# Mutations in a minibinder against a Nocardioides histidine kinase

The target is a histidine kinase from Nocardioides, possibly a single domain of it.

Target sequence: MDQAEFRTIDGQIDAVARRTSHALLALDGLRRSPDPAMRLAYREVHDLVGDLGALRVTVGSLATPPRRTA

Starting binder sequence: MSDAERRHAFQRATLRRAARQITGIIDTFSSAIRHAQIGLAAAGDGNALSRAIRLFISIPRGLRQAMREIRARVRRTHRRIPGPQ

The two are predicted to dock like this:
Amino acid sequence: MDQAEFRTIDGQIDAVARRTSHALLALDGLRRSPDPAMRLAYREVHDLVGDLGALRVTVGSLATPPRRTA
Amino acid sequence: MSDAERRHAFQRATLRRAARQITGIIDTFSSAIRHAQIGLAAAGDGNALSRAIRLFISIPRGLRQAMREIRARVRRTHRRIPGPQ
Repeated sequence: MDQAEFRTIDGQIDAVARRTSHALLALDGLRRSPDPAMRLAYREVHDLVGDLGALRVTVGSLATPPRRTA
Repeated sequence: MSDAERRHAFQRATLRRAARQITGIIDTFSSAIRHAQIGLAAAGDGNALSRAIRLFISIPRGLRQAMREIRARVRRTHRRIPGPQ
């Protein structure tokens, strides 16, 4: 497996995850907005942070091949 | 089955899982952007939300690049074991 491909994919996903976490923090004041569209947008961004974390785990498993000693 | 074949099967399955995850994530980004834009249009919340939306709108571009790489790799992973199939 090509390590450069893994690094590119992993780096792009990591950048997306970090930017999304920063966006969630910037939106924290809208968590309890009286506007239901704002509350929903906040919750969706919150879910995105989790989903991106799961994606990083999935992709990360490609960079560490299974053990074998044989 | 050889270890190389097991690795390729694992890689292909894992990349396909990642592709499905990215598709769902892009859909959720689009929904969140739409809802934030609706709220912005209604509001005097513009300064903080506008900044967040600007940062937020550009984020899915990185996912589209990653998706392209993943899909291309899925096709190549199947072909790396003993010549083209």

All structures and effects described here are computed predictions rather than measurements, and real binding may differ.

## 1. Positions 39 and 73

The binder bearing G to D at position 39 and R to M at position 73 is predicted to stick to the target far worse than the starting design, which remains the baseline. M73 gives up a salt bridge to target E5 and packs against E5 and I9. G39 grazes target D35, A37 and M38, whereas D39 finds no steady partner, perhaps repelled by D35.

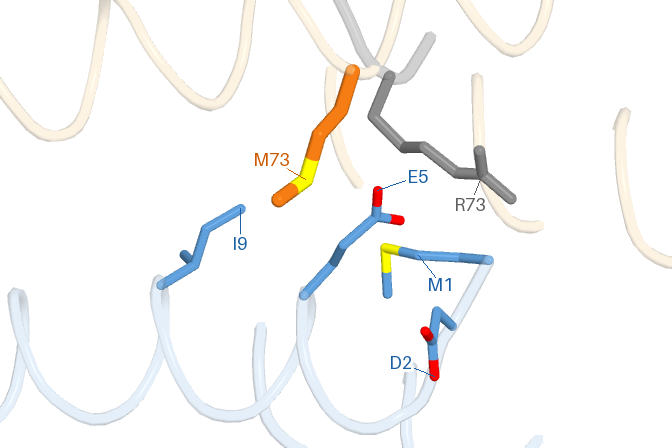
R to M at binder position 73, with the old side chain gray, the new one orange and target M1, D2, E5 and I9 blue. Dashes in these pictures mark polar contacts in a single prediction; some don't hold up in repeat predictions, and the text doesn't count them.

## 2. Positions 38 and 73

Changing I to T at position 38 and R to V at position 73 is likely an improvement, and this variant becomes the baseline. T38 still rests on target A37, V73 keeps the packing against target M1 and E5, and binder E69 gains target T8. The salt bridge from position 73 thus appears dispensable, though neither mutation can be credited alone.

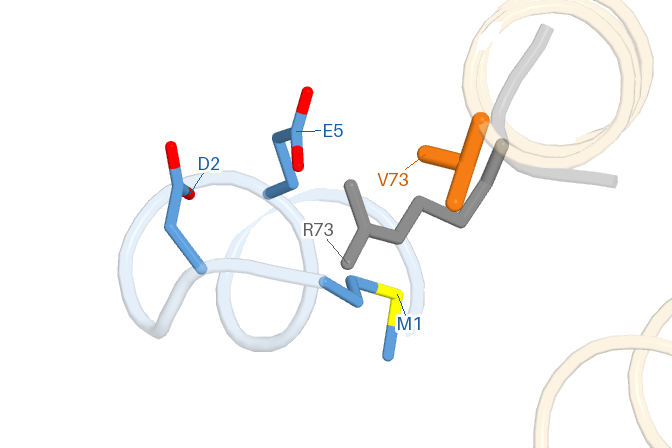
R to V at position 73, beside target M1, D2 and E5.

## 3. Positions 7 and 22

After R to E at position 7 and I to F at position 22, predicted binding deteriorates sharply, and the baseline stands. Position 7 has no steady target contact either way. F22 keeps target L55 and reaches I13, but binder F10 loses target S61 and binder Q65 loses target Q12. The larger ring may disturb the neighboring packing.

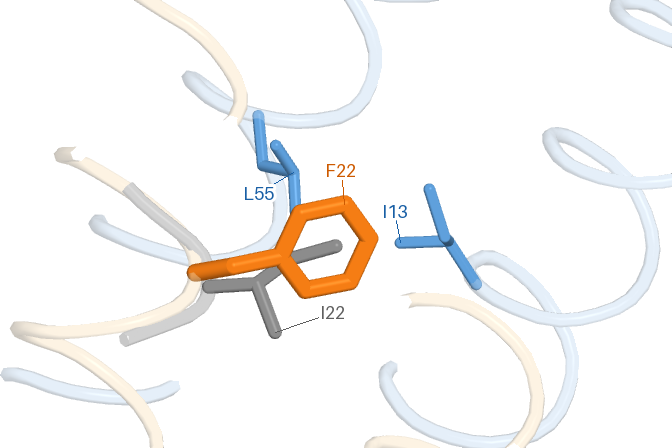
I to F at position 22, beside target I13 and L55.

## 4. Positions 39 and 65

G to A at position 39 with Q to R at position 65 is computed to be strongly unfavorable, and neither is kept. A39 settles against target A37 and M38, while its neighbor T38 loses that A37 contact, suggesting little room for even a methyl group. R65 only brushes target Q12, against which the glutamine packs.

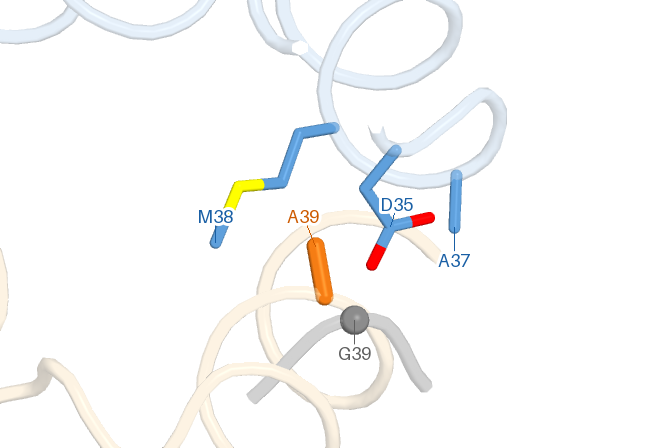
G to A at position 39, beside target D35, A37 and M38.

## 5. Positions 32 and 58

With A to I at position 32 and S to N at position 58, the binder is expected to hold the target much less well than the baseline. I32 reaches target V45, but hydrogen bonds to target E44 from its backbone and from binder S31 disappear, as if the branched side chain prevents close approach. N58 also forfeits the serine's hydrogen bond to target R19. Both mutations are dropped.

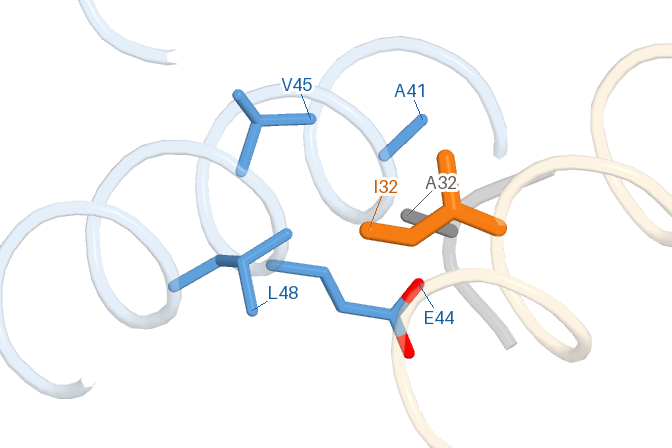
A to I at position 32, beside target A41, E44, V45 and L48.

## 6. Positions 3 and 18

Changing D to Y at position 3 and A to H at position 18 is likely a major setback, and the baseline is retained. The variant has no reliable predicted placement, so explanations are tentative. Tyrosine cannot replace the salt bridge from D3 to target R68. Histidine may be too bulky and polar where A18 lies just off target L55, T58 and V59.

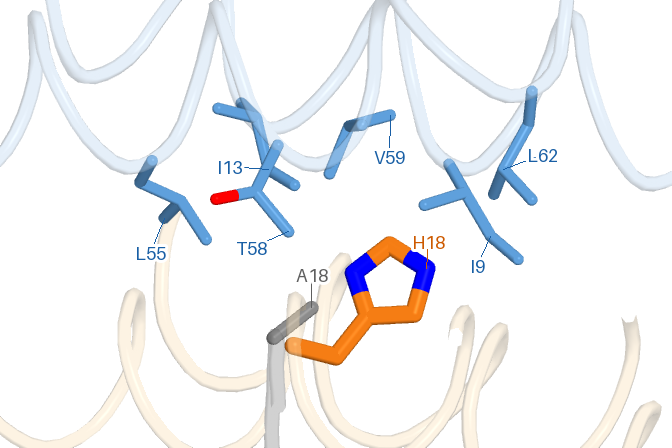
A to H at position 18, overlaid on the earlier pose near target L55, T58, V59 and L62.

## 7. Positions 18 and 63

Following A to H at position 18 and L to F at position 63, modelled binding falls steeply, leaving the baseline in place. Again no dependable complex emerges. Histidine 18 is common to this variant and the previous one, which makes it suspect, although a ring may also fit poorly where L63 meets target V16.

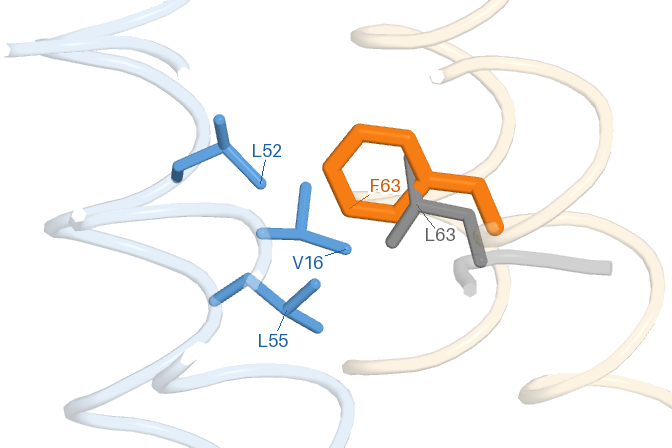
L to F at position 63, overlaid on the earlier pose near target V16, L52 and L55.

## 8. Positions 7 and 70

R to W at position 7 with I to W at position 70 is predicted to be highly unfavorable and is not adopted. W7 newly packs on target L62, P65 and P66, and W70 adds target V59 to its contact with I9. However, binder Q65 loses its packing and A66 its backbone hydrogen bond, both with target Q12. Added bulk may cost more than it gains.

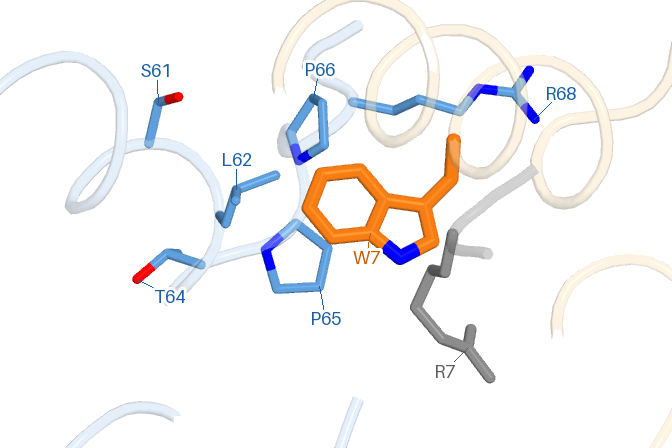
R to W at position 7, near target L62, P65 and P66.

## 9. Positions 10 and 59

The binder carrying F to S at position 10 and I to V at position 59 is predicted to stick far worse than the baseline, which stays. V59 preserves contact with target V16 and R19, but S10 loses the ring's packing on target S61 and P66. That loss is the more visible explanation, though it is not isolated.

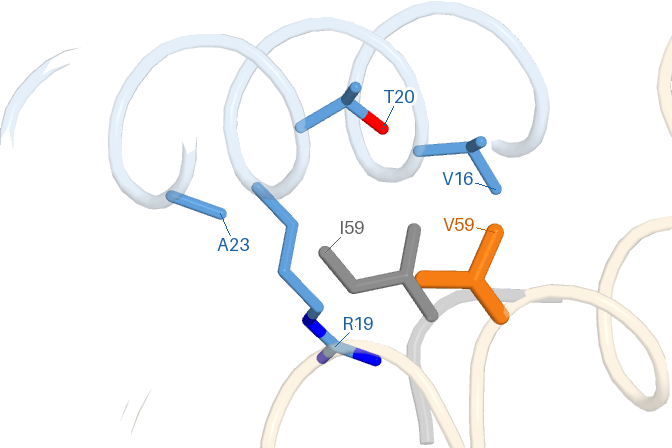
I to V at position 59, beside target V16, R19, T20 and A23.

## 10. Positions 22 and 73

Changing I to L at position 22 and V to P at position 73 is likely a setback, so the baseline holds. L22 retains target L55. P73 loses target E5 and scarcely reaches M1, and the salt bridge from binder R76 to target E5 breaks. Proline lacks a backbone amide hydrogen and may distort the binder's second helix.

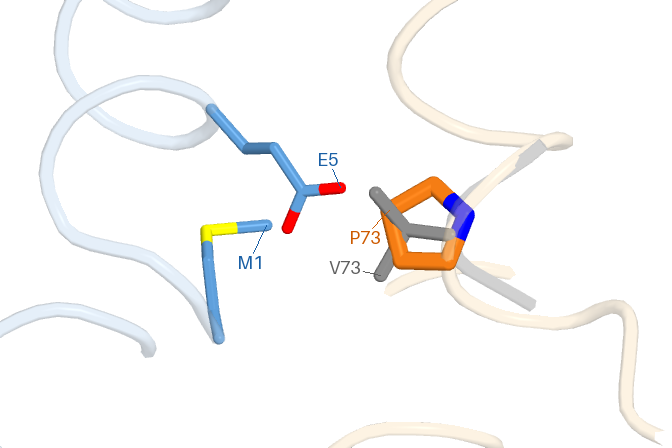
V to P at position 73, beside target M1 and E5.

## 11. Positions 17 and 70

After R to S at position 17 and I to H at position 70, expected binding deteriorates greatly, and both are discarded. The variant cannot be placed with confidence. Serine is probably too short to pack on target T58 as R17 does, and histidine is a polar substitute for I70 against the hydrophobic target I9.

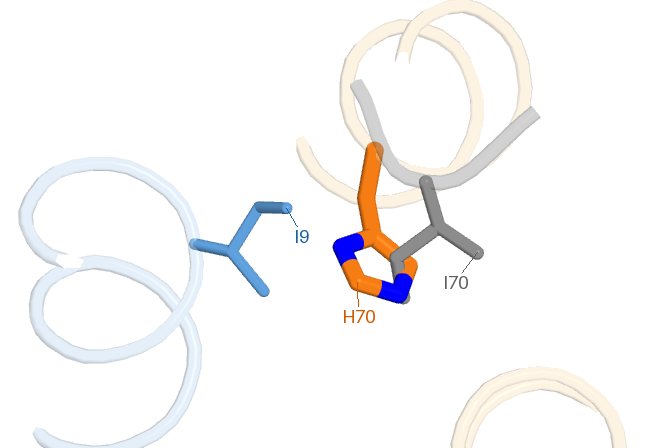
I to H at position 70, overlaid on the earlier pose near target I9.

## 12. Positions 10 and 25

F to M at position 10 with I to H at position 25 is computed to be very unfavorable, and the baseline is unchanged. No trustworthy pose results. In the baseline, I25 nestles among target L48, D51, L52 and L55, a largely hydrophobic patch that probably suits histidine poorly. The ring against target S61 and P66 is removed as well.

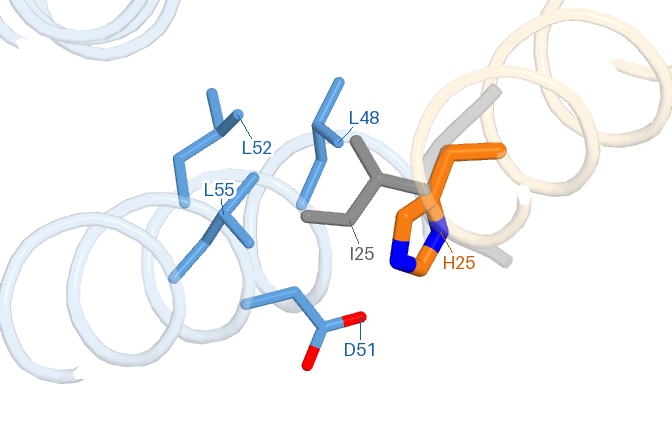
I to H at position 25, with target L48, D51, L52 and L55.

## 13. Positions 8 and 78

The binder bearing H to R at position 8 and H to A at position 78 is predicted to stick better than the baseline, and replaces it. Neither position steadily touches the target before or after, so their own contacts do not explain the gain. The pose shifts: binder Q11 and L15 acquire target F6, and binder A36 acquires target M38, while binder F29 leaves target V16 and T20. Both new residues favor helices, which might act indirectly.

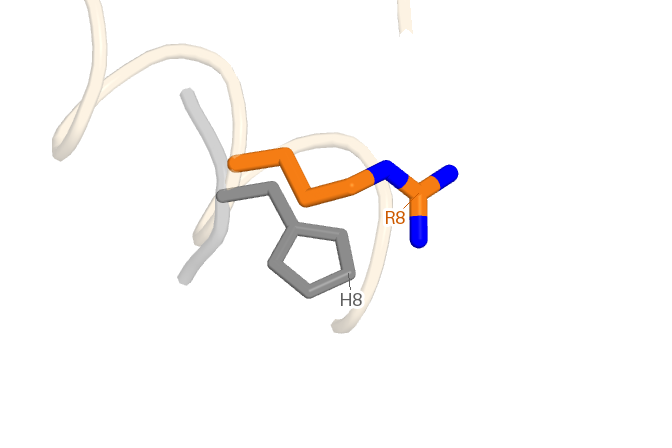
H to R at position 8, with no target residue close enough to draw.

## 14. Positions 3 and 36

Changing D to N at position 3 and A to L at position 36 is likely a wash, and the baseline is kept. In the shifted pose, position 3 has no steady target partner to lose. L36 packs on target A41 instead of M38, apparently trading one nonpolar contact for another.

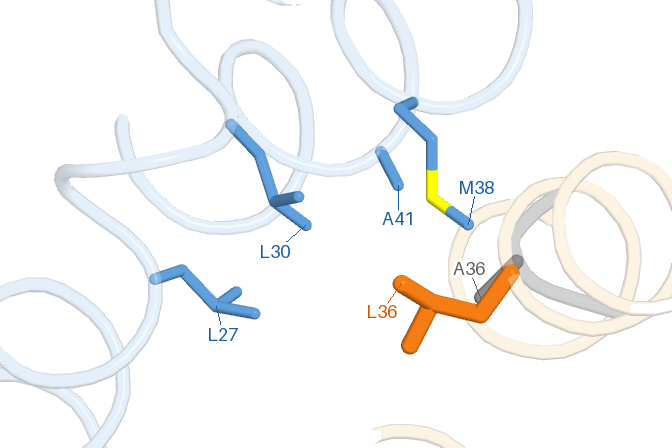
A to L at position 36, beside target L27, L30, M38 and A41.

## 15. Positions 56 and 74

Following F to H at position 56 and V to K at position 74, predicted binding drops severely, and neither is carried forward. F56 packs on target L27 and L30, and V74 on target I9. Neither replacement holds a steady contact, and the binder moves. These hydrophobic surfaces presumably offer little to polar or charged side chains.

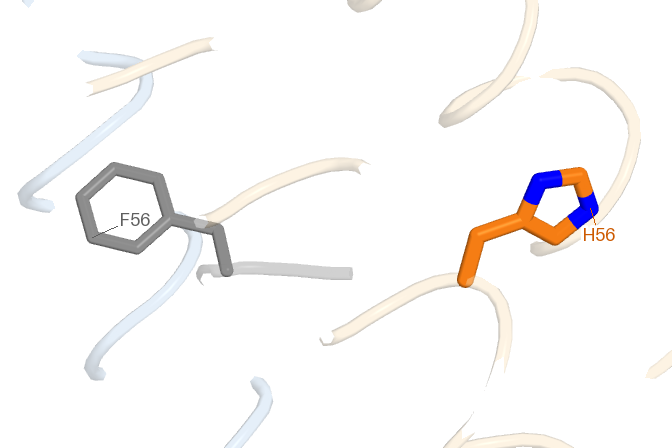
F to H at position 56, with the old binder overlaid on the new pose and no target residue close enough to draw.

## 16. Positions 15 and 56

L to F at position 15 with F to M at position 56 is modelled as unfavorable, so the baseline remains. The pose changes, with F15 keeping target L62 but exchanging F6 for M1 and I9. M56 meets target V45 instead of L27 and L30. Hydrophobicity alone may be insufficient here, with shape also mattering.

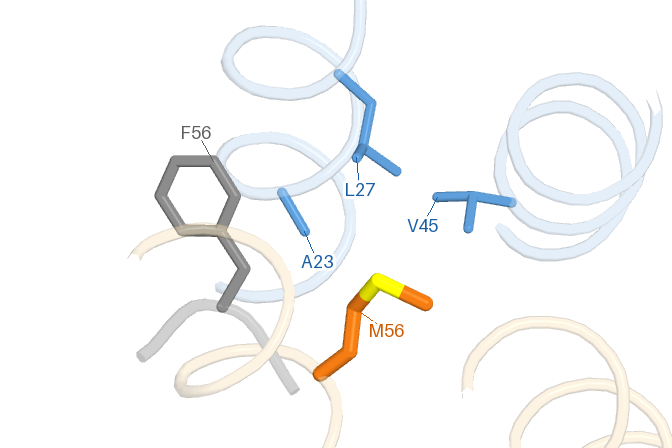
F to M at position 56, with the old binder overlaid on the new pose near target A23, L27 and V45.

## 17. Positions 53 and 70

With I to R at position 53 and I to V at position 70, the binder is expected to stick about as well as the baseline, which is retained. R53 gives up target M38, suggesting that this contact is expendable. V70 preserves packing on target Q12 and I13, so a smaller aliphatic residue seems acceptable.

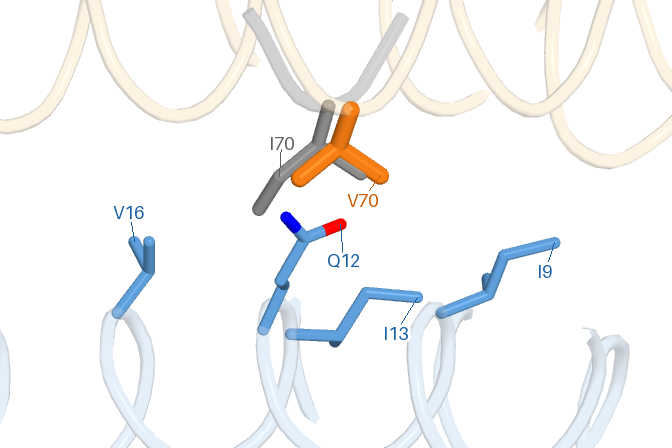
I to V at position 70, beside target I9, Q12, I13 and V16.

## 18. Positions 11 and 39

Changing Q to I at position 11 and G to L at position 39 is likely a serious setback, and both are dropped. I11 keeps target L62 but loses F6. L39 presses against target D35, A37 and M38, while binder A32, H35 and A36 lose packing on target E44, A41 and M38, respectively. The leucine may prop this end of the helix away.

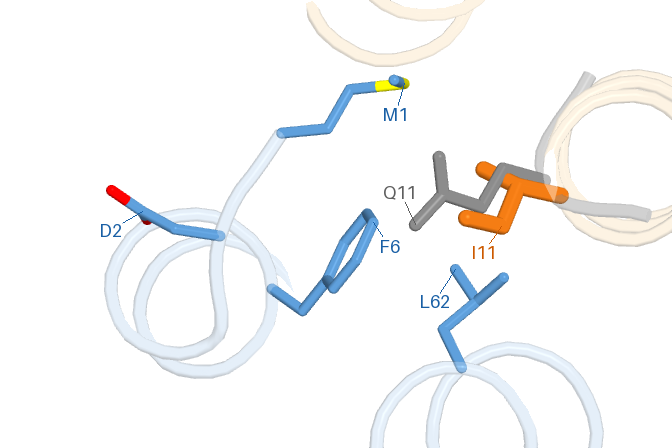
Q to I at position 11, beside target M1, D2, F6 and L62.

## 19. Positions 67 and 80

After M to F at position 67 and R to H at position 80, computed binding deteriorates, and the baseline stands. The pose shifts, and neither new residue has a steady target contact. Flexible M67 may fit against target V16 and L52 better than a rigid ring, and histidine does not reproduce the salt bridge from R80 to target E5.

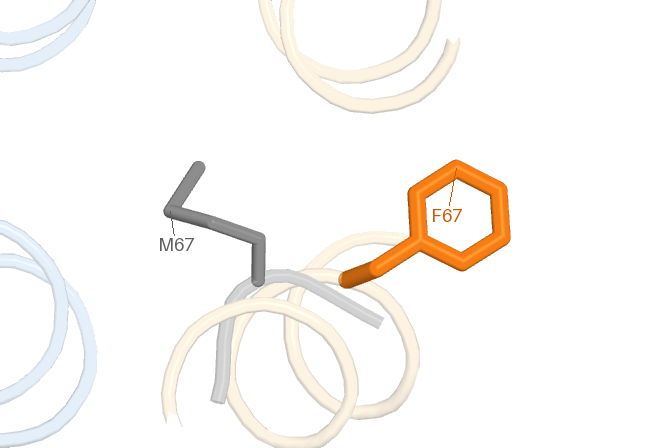
M to F at position 67, with the old binder overlaid on the new pose and no target residue close enough to draw.

## The final design and the target's preferences

The best design is variant 13, which carries T38 and V73 from variant 2 together with R8 and A78. It is predicted to bind far better than the starting design, with a confidently modelled interface.

Final binder sequence: MSDAERRRAFQRATLRRAARQITGIIDTFSSAIRHAQTGLAAAGDGNALSRAIRLFISIPRGLRQAMREIRAVVRRTARRIPGPQ

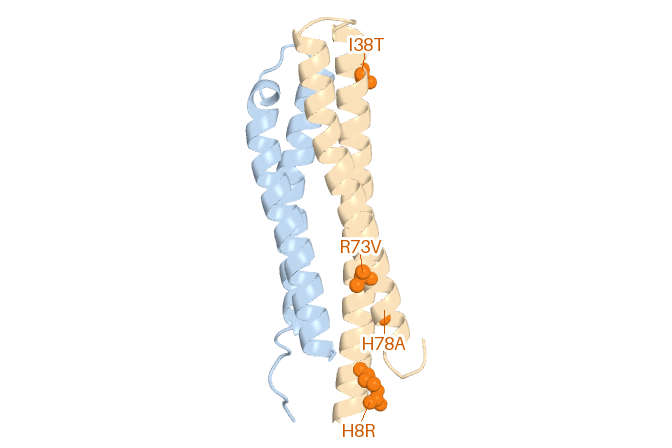
The final complex, with the target pale blue, the binder pale orange and side chains that differ from the start as orange spheres.

Because every variant pairs mutations, preferences at single positions are inferences. The predictions favor two helices presenting well-fitted hydrophobic side chains. On the first, binder F10 covers target S61 and P66, L15 meets target F6 and L62, and I22 and I25 pack around target L55. On the second, binder F56 covers target L27 and L30, L63 and M67 meet target V16, isoleucine or valine at 70 meets target Q12 and I13, and V73 and V74 meet target I9.

Polar partners are favored alongside this core: binder Q21 for target T58, binder S31, H35 and the A32 backbone for target E44, and binder T77 and R80 for target E5.

The predictions also favor keeping A18, A32 and G39 small. They argue against polar residues at binder positions 25, 56 and 74, new rings at 22, 63, 67 and 70, and proline at 73. Extra contacts from a larger side chain are a poor guide, since they often coincide with losses nearby.